# Side-chain changes in a minibinder for an SDR oxidoreductase

The starting design is a 67-residue minibinder whose helices flank a long loop lying across its target, an SDR family NAD(P)-dependent oxidoreductase from Eubacteriales.

Target sequence: MKTAIVTGASRGVGRAIAERLAGEGYRLLINCRSRFELLDHAAAELSAKTSCIPIHGKISGELLERYLGGSAVSQEELLLVNNGGISRFQLAQEVTDGELMELMEANLLSMFRLCRALIPYLLRSGNGRILNISSVWGICGASMESVYSMTKGGVNAFTRALGRELAPSRIPVNAIALGAVDTDMNSWMGEEERAALNEEIPFGRMASVSEAAEFAMLLLKSPHYLTGQVIQFDGGWI

Starting binder: GVEAYLERMSEESLEQMLNLLRNQRVHRLHEDDESDDPEQLELRSMTNRQLEREVERELERRRRRRR

Computed backbone of the complex, before any changes:
Amino acid sequence: MKTAIVTGASRGVGRAIAERLAGEGYRLLINCRSRFELLDHAAAELSAKTSCIPIHGKISGELLERYLGGSAVSQEELLLVNNGGISRFQLAQEVTDGELMELMEANLLSMFRLCRALIPYLLRSGNGRILNISSVWGICGASMESVYSMTKGGVNAFTRALGRELAPSRIPVNAIALGAVDTDMNSWMGEEERAALNEEIPFGRMASVSEAAEFAMLLLKSPHYLTGQVIQFDGGWI
Amino acid sequence: GVEAYLERMSEESLEQMLNLLRNQRVHRLHEDDESDDPEQLELRSMTNRQLEREVERELERRRRRRR
Repeated sequence: MKTAIVTGASRGVGRAIAERLAGEGYRLLINCRSRFELLDHAAAELSAKTSCIPIHGKISGELLERYLGGSAVSQEELLLVNNGGISRFQLAQEVTDGELMELMEANLLSMFRLCRALIPYLLRSGNGRILNISSVWGICGASMESVYSMTKGGVNAFTRALGRELAPSRIPVNAIALGAVDTDMNSWMGEEERAALNEEIPFGRMASVSEAAEFAMLLLKSPHYLTGQVIQFDGGWI
Repeated sequence: GVEAYLERMSEESLEQMLNLLRNQRVHRLHEDDESDDPEQLELRSMTNRQLEREVERELERRRRRRR
């Protein structure tokens, strides 16, 4: 059995990664924190290619045991793609404690808890891997997004630590620090703003969602010696 | 919405934000964002020029109230 878990998979890069994994015959567990109807629609479409189970919200230990437990459900490959998260555009002094904790929960704590719950299953699998979708903002930071940047910095450090920890077990843990990706969420960007961004990026444009998902797939298939790495995918931007 | 978001900010924070929007490269990239916060969703639908104008409008409203 080949199984992949993709968080934040209702749209964008997470959905594109789920689509590529479905095309390669992985059984999918996909979630999102809030856009449940969009997730259900995605799962219905992916079910034409593979078994795809939509999970509204948290992927609990009980759900993991249901789908990964028992000797009859042997995992030849088990992949975790942590992509779920939120952003917040706000001056640091204006961020409330509630808003701070929401970002911490969505971007860090949920990832950690899922990794913690999944590691025993990864250790028993034939080929276990973790890929974390991060941001260049976790490397260089962004004005008006200091908490988001802090959480993605945390993702980067966690990736390095867990990669070291799981290396003796041959379970790679890597992150993609995405630069600018041309998603439907960024379609609001006017011609002037897009041109300015494209001039800043040495490659001359944003990455497509398809390119980002393609790179994720390359990392999920990379030699096990590649682990504990945070790899910028940003067209040379930062 | 955005009006409520801006109304909660101090005047000093509004002036800081206006200066940032005018004088720095502020890239608001929102891929794979699962937020349902209506204020943040409206902010994501605005260009930097639109947001700059809204900040200017809120500062002008405060000047009018002081008269």

The binder's second helix rests against the target's Leu91, Gln93, Glu94 and Met144. Its long loop passes target Trp237 and reaches the glycine-rich segments around target Gly12 and Gly85, while its later helices meet target Arg88, Phe89 and Glu193.

All structures and binding outcomes here come from computational prediction, not measurement. Each round alters the best design so far and is compared with it.

## Round 1

What does M17R+L20R do to the binder's second helix, where both original residues lie against target Met144?

Predicted affinity is lower, and neither arginine can be placed reliably. Charged groups probably suit this nonpolar patch poorly, although the two changes cannot be judged separately.

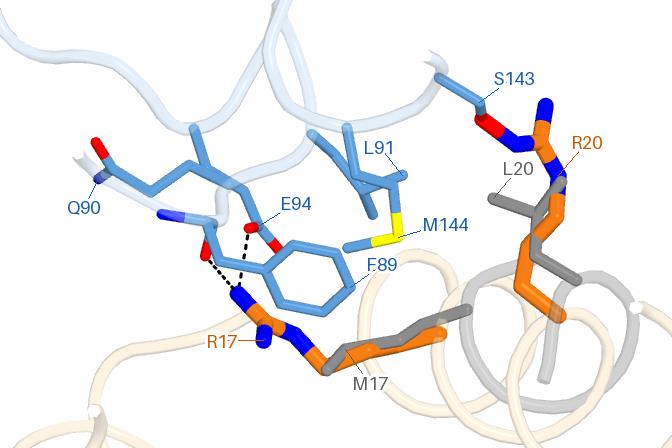
M17R+L20R near target Leu91 and Met144, with old side chains gray, new ones orange and target residues blue. Dashes in these pictures mark polar contacts in a single prediction; only those that persist from model to model count as bonds in the text.

## Round 2

Binder Asp32, in the long loop, touches target Gly12 and hydrogen-bonds to the Val13 backbone. Binder Gln40, in the third helix, meets target Arg88 and the Phe89 backbone. How does D32T+Q40W fare?

The pair is predicted to be neutral. Threonine settles against target Asn83, Gly84 and Gly85, and tryptophan against Arg88 and Gln90, so new packing may offset the lost hydrogen bonds.

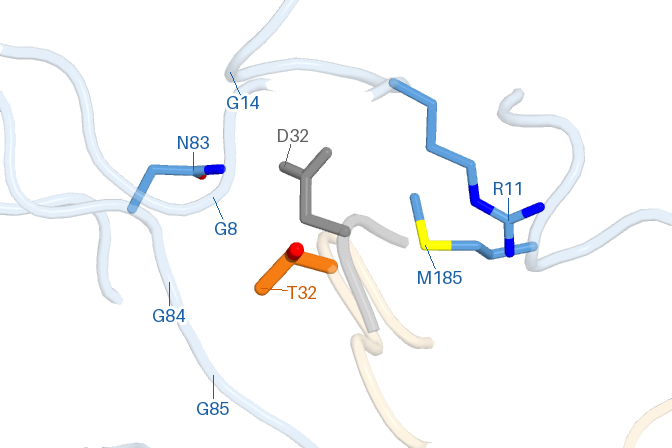
D32T beside target Asn83, Gly84 and Gly85.

## Round 3

What follows from D32E+E34Y? Besides lengthening the acid near target Gly12, it replaces binder Glu34, which hydrogen-bonds to the backbone of target Arg33 and Gly85.

The result is inferior by the score. The new Glu32 only grazes the target, while Tyr34 lies against target Arg11, Arg35 and Met185. Losing glutamate's backbone bonds is a plausible cause, though neither change is isolated.

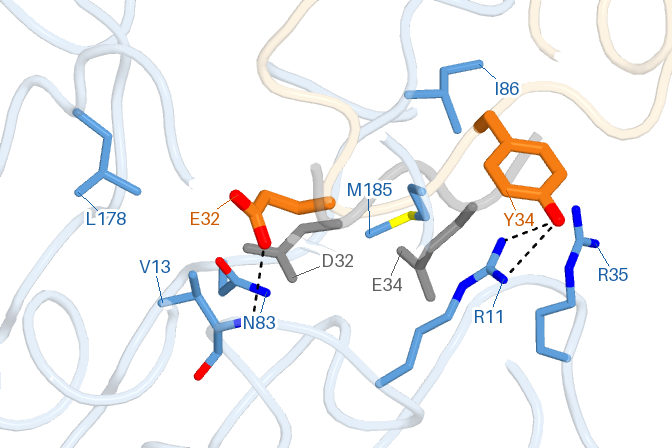
D32E+E34Y among target Arg11, Val13, Arg35 and Met185.

## Round 4

Binder Asp37, a loop residue, forms a salt bridge with target Arg88. What is the effect of D37L?

Predicted affinity is about the same. Leucine hardly reaches the arginine, suggesting that the bridge is dispensable or that contact shifts elsewhere compensate.

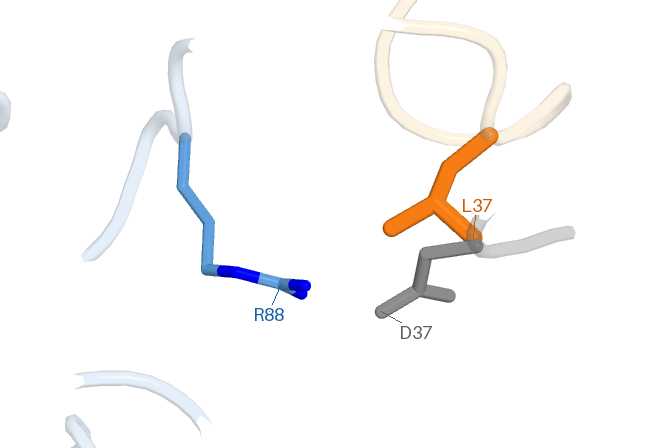
D37L next to target Arg88.

## Round 5

In the binder's first helix, Tyr5 touches target Gln90 and hydrogen-bonds to the Phe89 backbone. In its fourth, Asn48 meets target Glu193. What comes of Y5S+N48K?

The score is essentially level. Serine has no lasting target contact, while lysine keeps the hydrogen bond to Glu193, which uses the binder's backbone and so need not depend on the side chain.

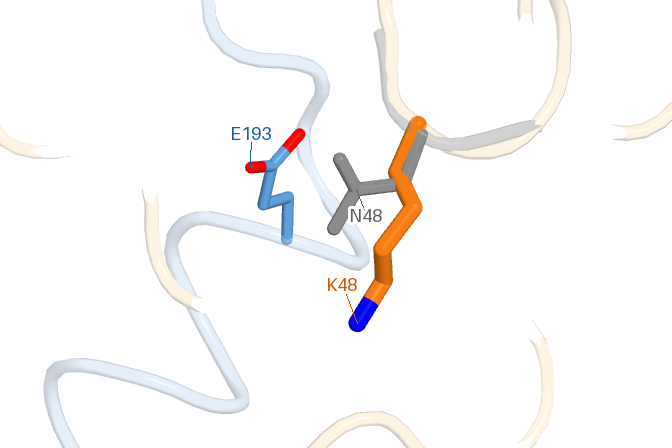
N48K beside target Glu193.

## Round 6

What about Y5F, which removes just the hydroxyl from the tyrosine contacting target Phe89 and Gln90?

This is computed to be favorable, and Y5F is carried forward. The ring stays against Gln90 without the hydrogen bond, while binder Val26 gains contact with target Met144 and binder Gln40 with target Phe89. Serine also lacked the bond, so the benefit may come from keeping a ring while nearby packing adjusts.

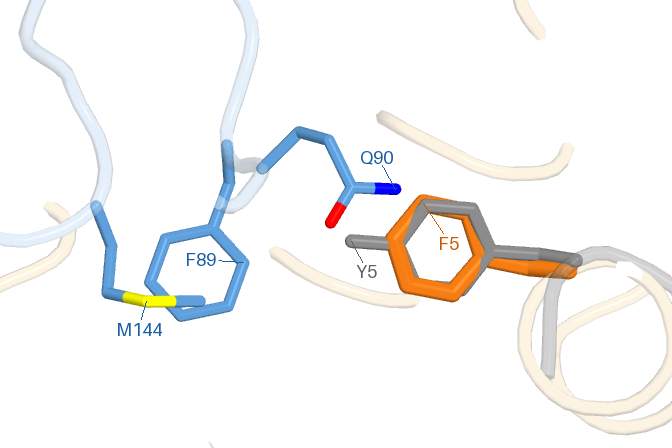
Y5F near target Phe89, Gln90 and Met144.

## Round 7

Binder Arg28 leans on target Phe89 from the long loop. How does R28P compare?

It is predicted to be neutral. Proline touches the same ring, which suggests that this contact needs some hydrocarbon surface but no positive charge.

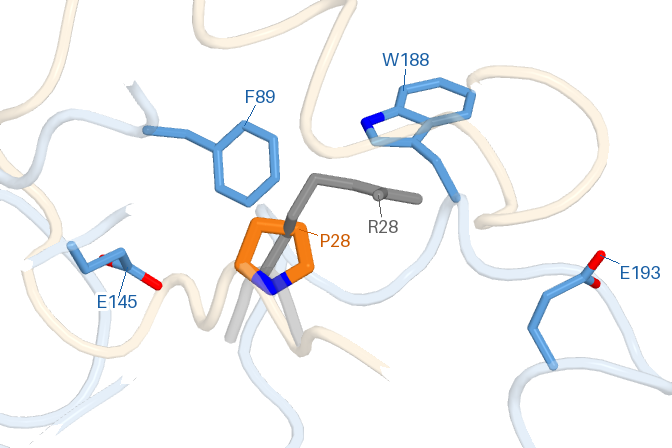
R28P near target Phe89 and Trp188.

## Round 8

Arg25 in the binder's loop and Arg49 in its fourth helix form salt bridges with target Glu200 and Glu192, respectively. What happens with R25W+R49H?

Predicted affinity hardly moves. Tryptophan merely brushes target Ser143, and histidine finds no stable partner. The lost bridges may be worth little, as is common where water competes for charges.

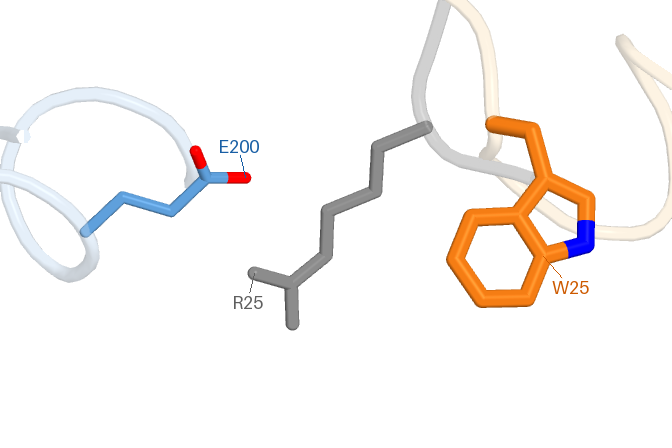
R25W with target Glu200.

## Round 9

Where does T47S lead, given that binder Thr47, just before the fourth helix, rests on target Glu193?

The two designs are comparable by the score. Serine touches target Trp188 instead, apparently an even trade.

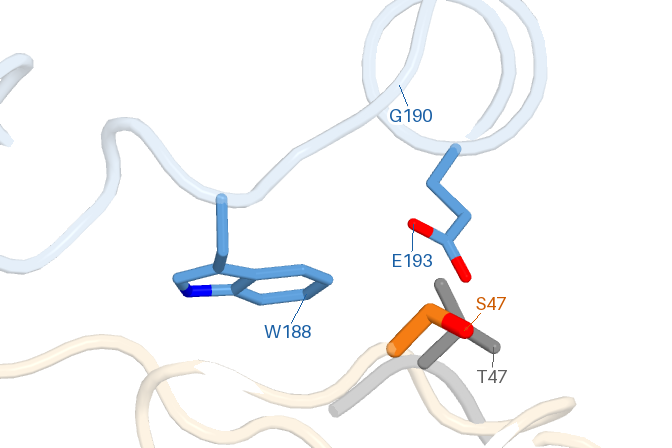
T47S near target Trp188, Gly190 and Glu193.

## Round 10

In the binder's loop, Gln24 skims target Ser143, and Glu34 bonds to the backbone of target Arg33 and Gly85. What does Q24R+E34I bring?

Predicted affinity is far lower. Both new side chains make only glancing contact, position 34 loses its hydrogen bonds, and binder Arg25 parts from target Glu200. Isoleucine's side chain cannot accept bonds from backbone amides. Together with round 3, this points to Glu34, without excluding a cost from Q24R.

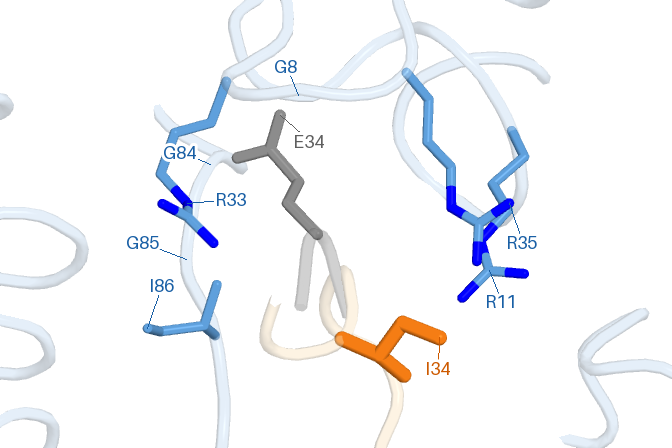
E34I among target Arg11, Arg33, Gly85 and Ile86.

## Round 11

Does R49K alter the picture at the binder arginine paired with target Glu192?

The change is predicted to be neutral. Lysine is only loosely near target Glu192 and Glu193, again suggesting that this salt bridge contributes little.

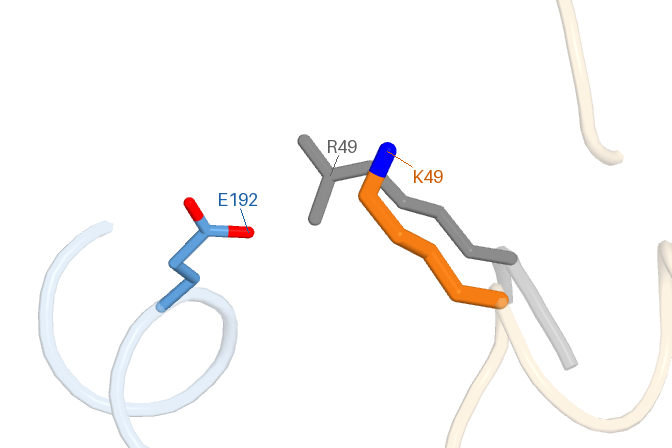
R49K beside target Glu192.

## Round 12

Binder Leu41, in the third helix, lightly contacts target Arg35 and Met185, while binder Asn48 bonds through its backbone to target Glu193. How does L41M+N48K turn out?

It is computed to be unfavorable. Methionine scarcely meets the target and lysine retains the backbone bond, though binder Gln40 and Thr47 lose some packing. N48K was also part of a neutral pair, and the contacts offer no clear explanation.

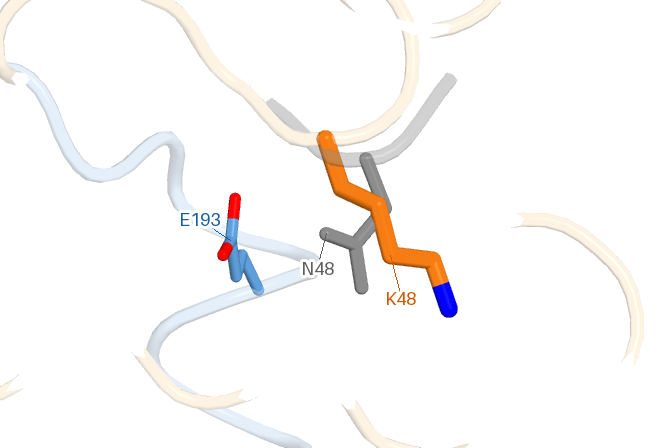
N48K with target Glu193.

## Round 13

Binder loop residues Ser10 and His30 both make hydrogen bonds, the first to target Glu94 and the second to target Ser87 and Glu145. What results from S10H+H30Q?

Predicted affinity stays much the same. The new histidine preserves the bonds to Glu94, whereas glutamine only skirts target Val181, Thr183 and Asn186. The side-chain bonds of binder His30 therefore seem expendable.

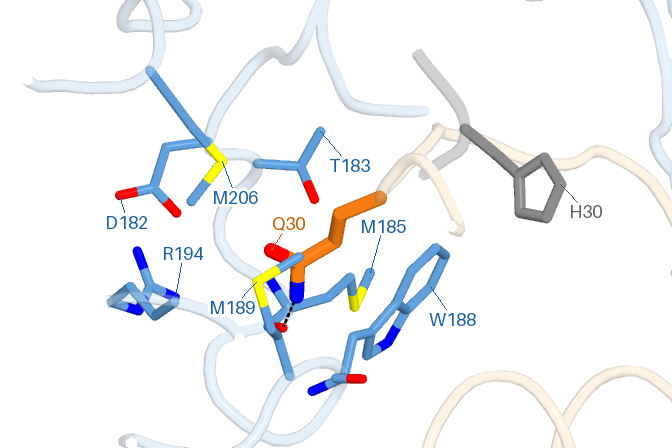
H30Q near target Thr183, Met185 and Trp188.

## Round 14

Binder Glu31, midway along the loop, hydrogen-bonds to target Ser135 and Tyr148. What does E31L do?

The design is superior by the score, and E31L joins Y5F. Leucine nestles against target Ser87, Trp137, Glu145 and Tyr148. A nonpolar side chain probably suits these aromatic walls, and it avoids burying an acid near Glu145.

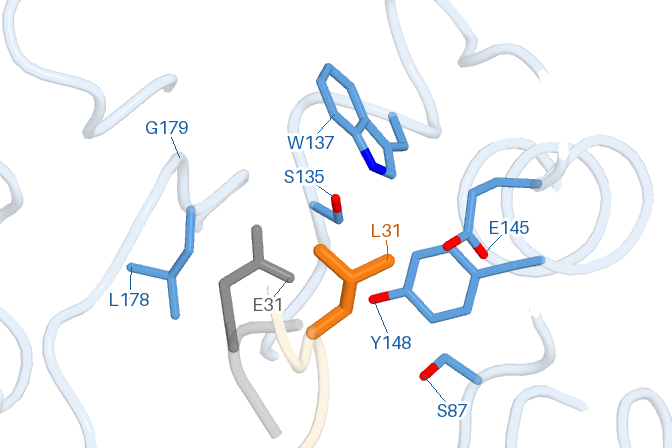
E31L among target Ser135, Trp137, Glu145 and Tyr148.

## Round 15

What if D36E lengthens the binder loop acid that hydrogen-bonds to target Ser34?

This is predicted to be deleterious. Glutamate gains a salt bridge with target Arg35 but loses the Ser34 bond, and binder Leu29, His30 and Leu31 each give up a packing partner. The extra length may displace the loop, costing more than the bridge returns.

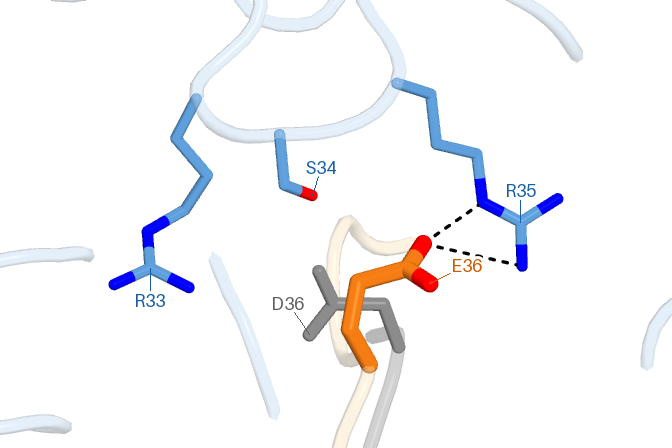
D36E beside target Arg33, Ser34 and Arg35.

## Round 16

Binder Arg28 touches target Phe89, and binder His30 now lies against target Met185 and Asn186, hydrogen-bonding to both. How does R28K+H30V perform?

Predicted affinity is higher, and both changes are kept. Lysine stays on Phe89, while valine rests on Met185 and retains the backbone bond to Asn186. A compact, branched side chain may fit the methionine and steady the loop, but neither change can be credited alone.

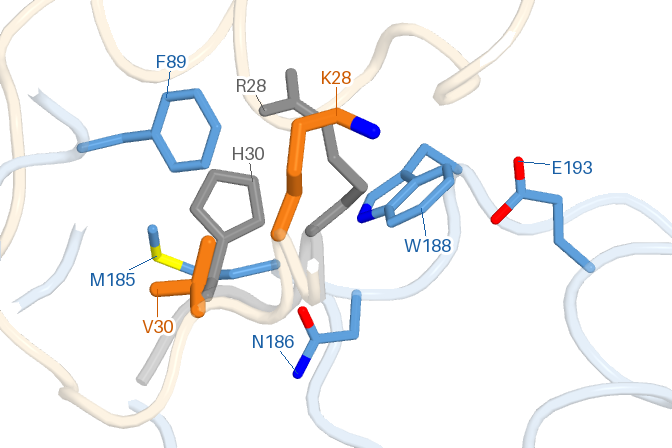
R28K+H30V near target Phe89, Met185 and Asn186.

## Round 17

Binder Arg25 pairs with target Glu200, while binder Asp33 now hydrogen-bonds to target Asn83 and the backbone of Val13 and Gly14. What is the outcome of R25L+D33L?

It is computed to be strongly unfavorable. Binder Leu25 loses the salt bridge, and Leu33 gives up those hydrogen bonds to lie against target Ile86 and Ser87. Since replacing Arg25 was tolerated in round 8, the likelier cause is removing a carboxylate suited to backbone amides.

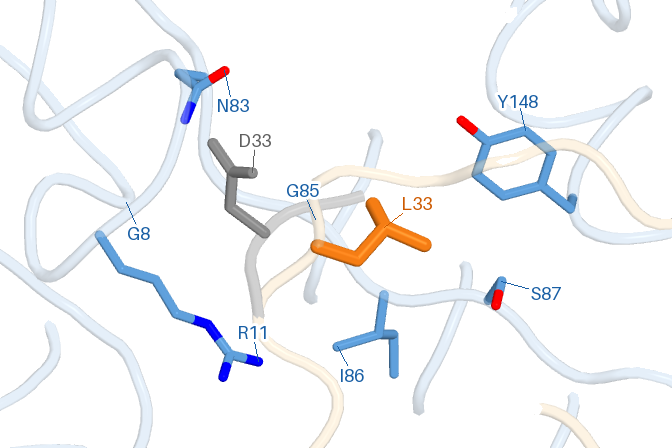
D33L among target Arg11, Asn83, Ile86 and Ser87.

## The resulting design

The overall best design comes from round 16 and carries Y5F+R28K+H30V+E31L. Its predicted affinity is far higher than that of the start, and its interface is modelled with confidence.

Final binder: GVEAFLERMSEESLEQMLNLLRNQRVHKLVLDDESDDPEQLELRSMTNRQLEREVERELERRRRRRR

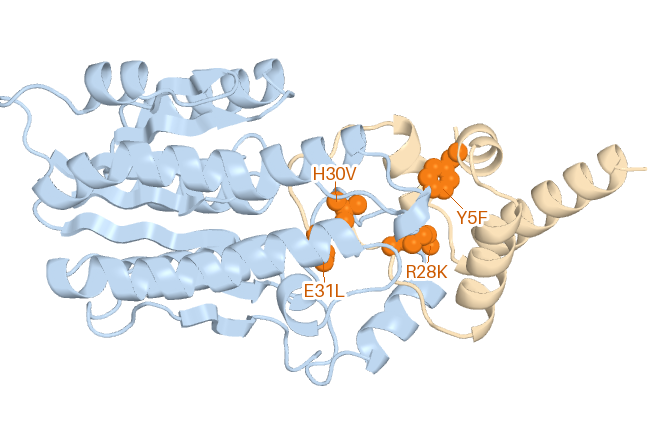
The whole final complex, with the target pale blue, the binder pale orange and the changed side chains as orange spheres.

## What does this target want from a binder?

The predictions favor a loop with an acidic stretch facing the target's glycine-rich segments. Binder Asp33 and Glu34 appear to anchor it to the target's backbone, although each was replaced only alongside another change. At binder position 36, aspartate is preferred to the longer glutamate.

Just before those acids, the predictions favor nonpolar side chains: leucine at 31 against target Trp137 and Tyr148, and valine at 30 against target Met185, the latter in combination with lysine at 28. On the helices, they favor phenylalanine at 5 and retaining hydrophobic residues at 17 and 20, opposite target Met144.

Salt bridges from binder positions 25, 37 and 49 look optional. The changes to avoid, by these predictions, are paired arginines on the nonpolar helix face, extra length at 36, and hydrophobic or aromatic replacements for the acids at 33 and 34.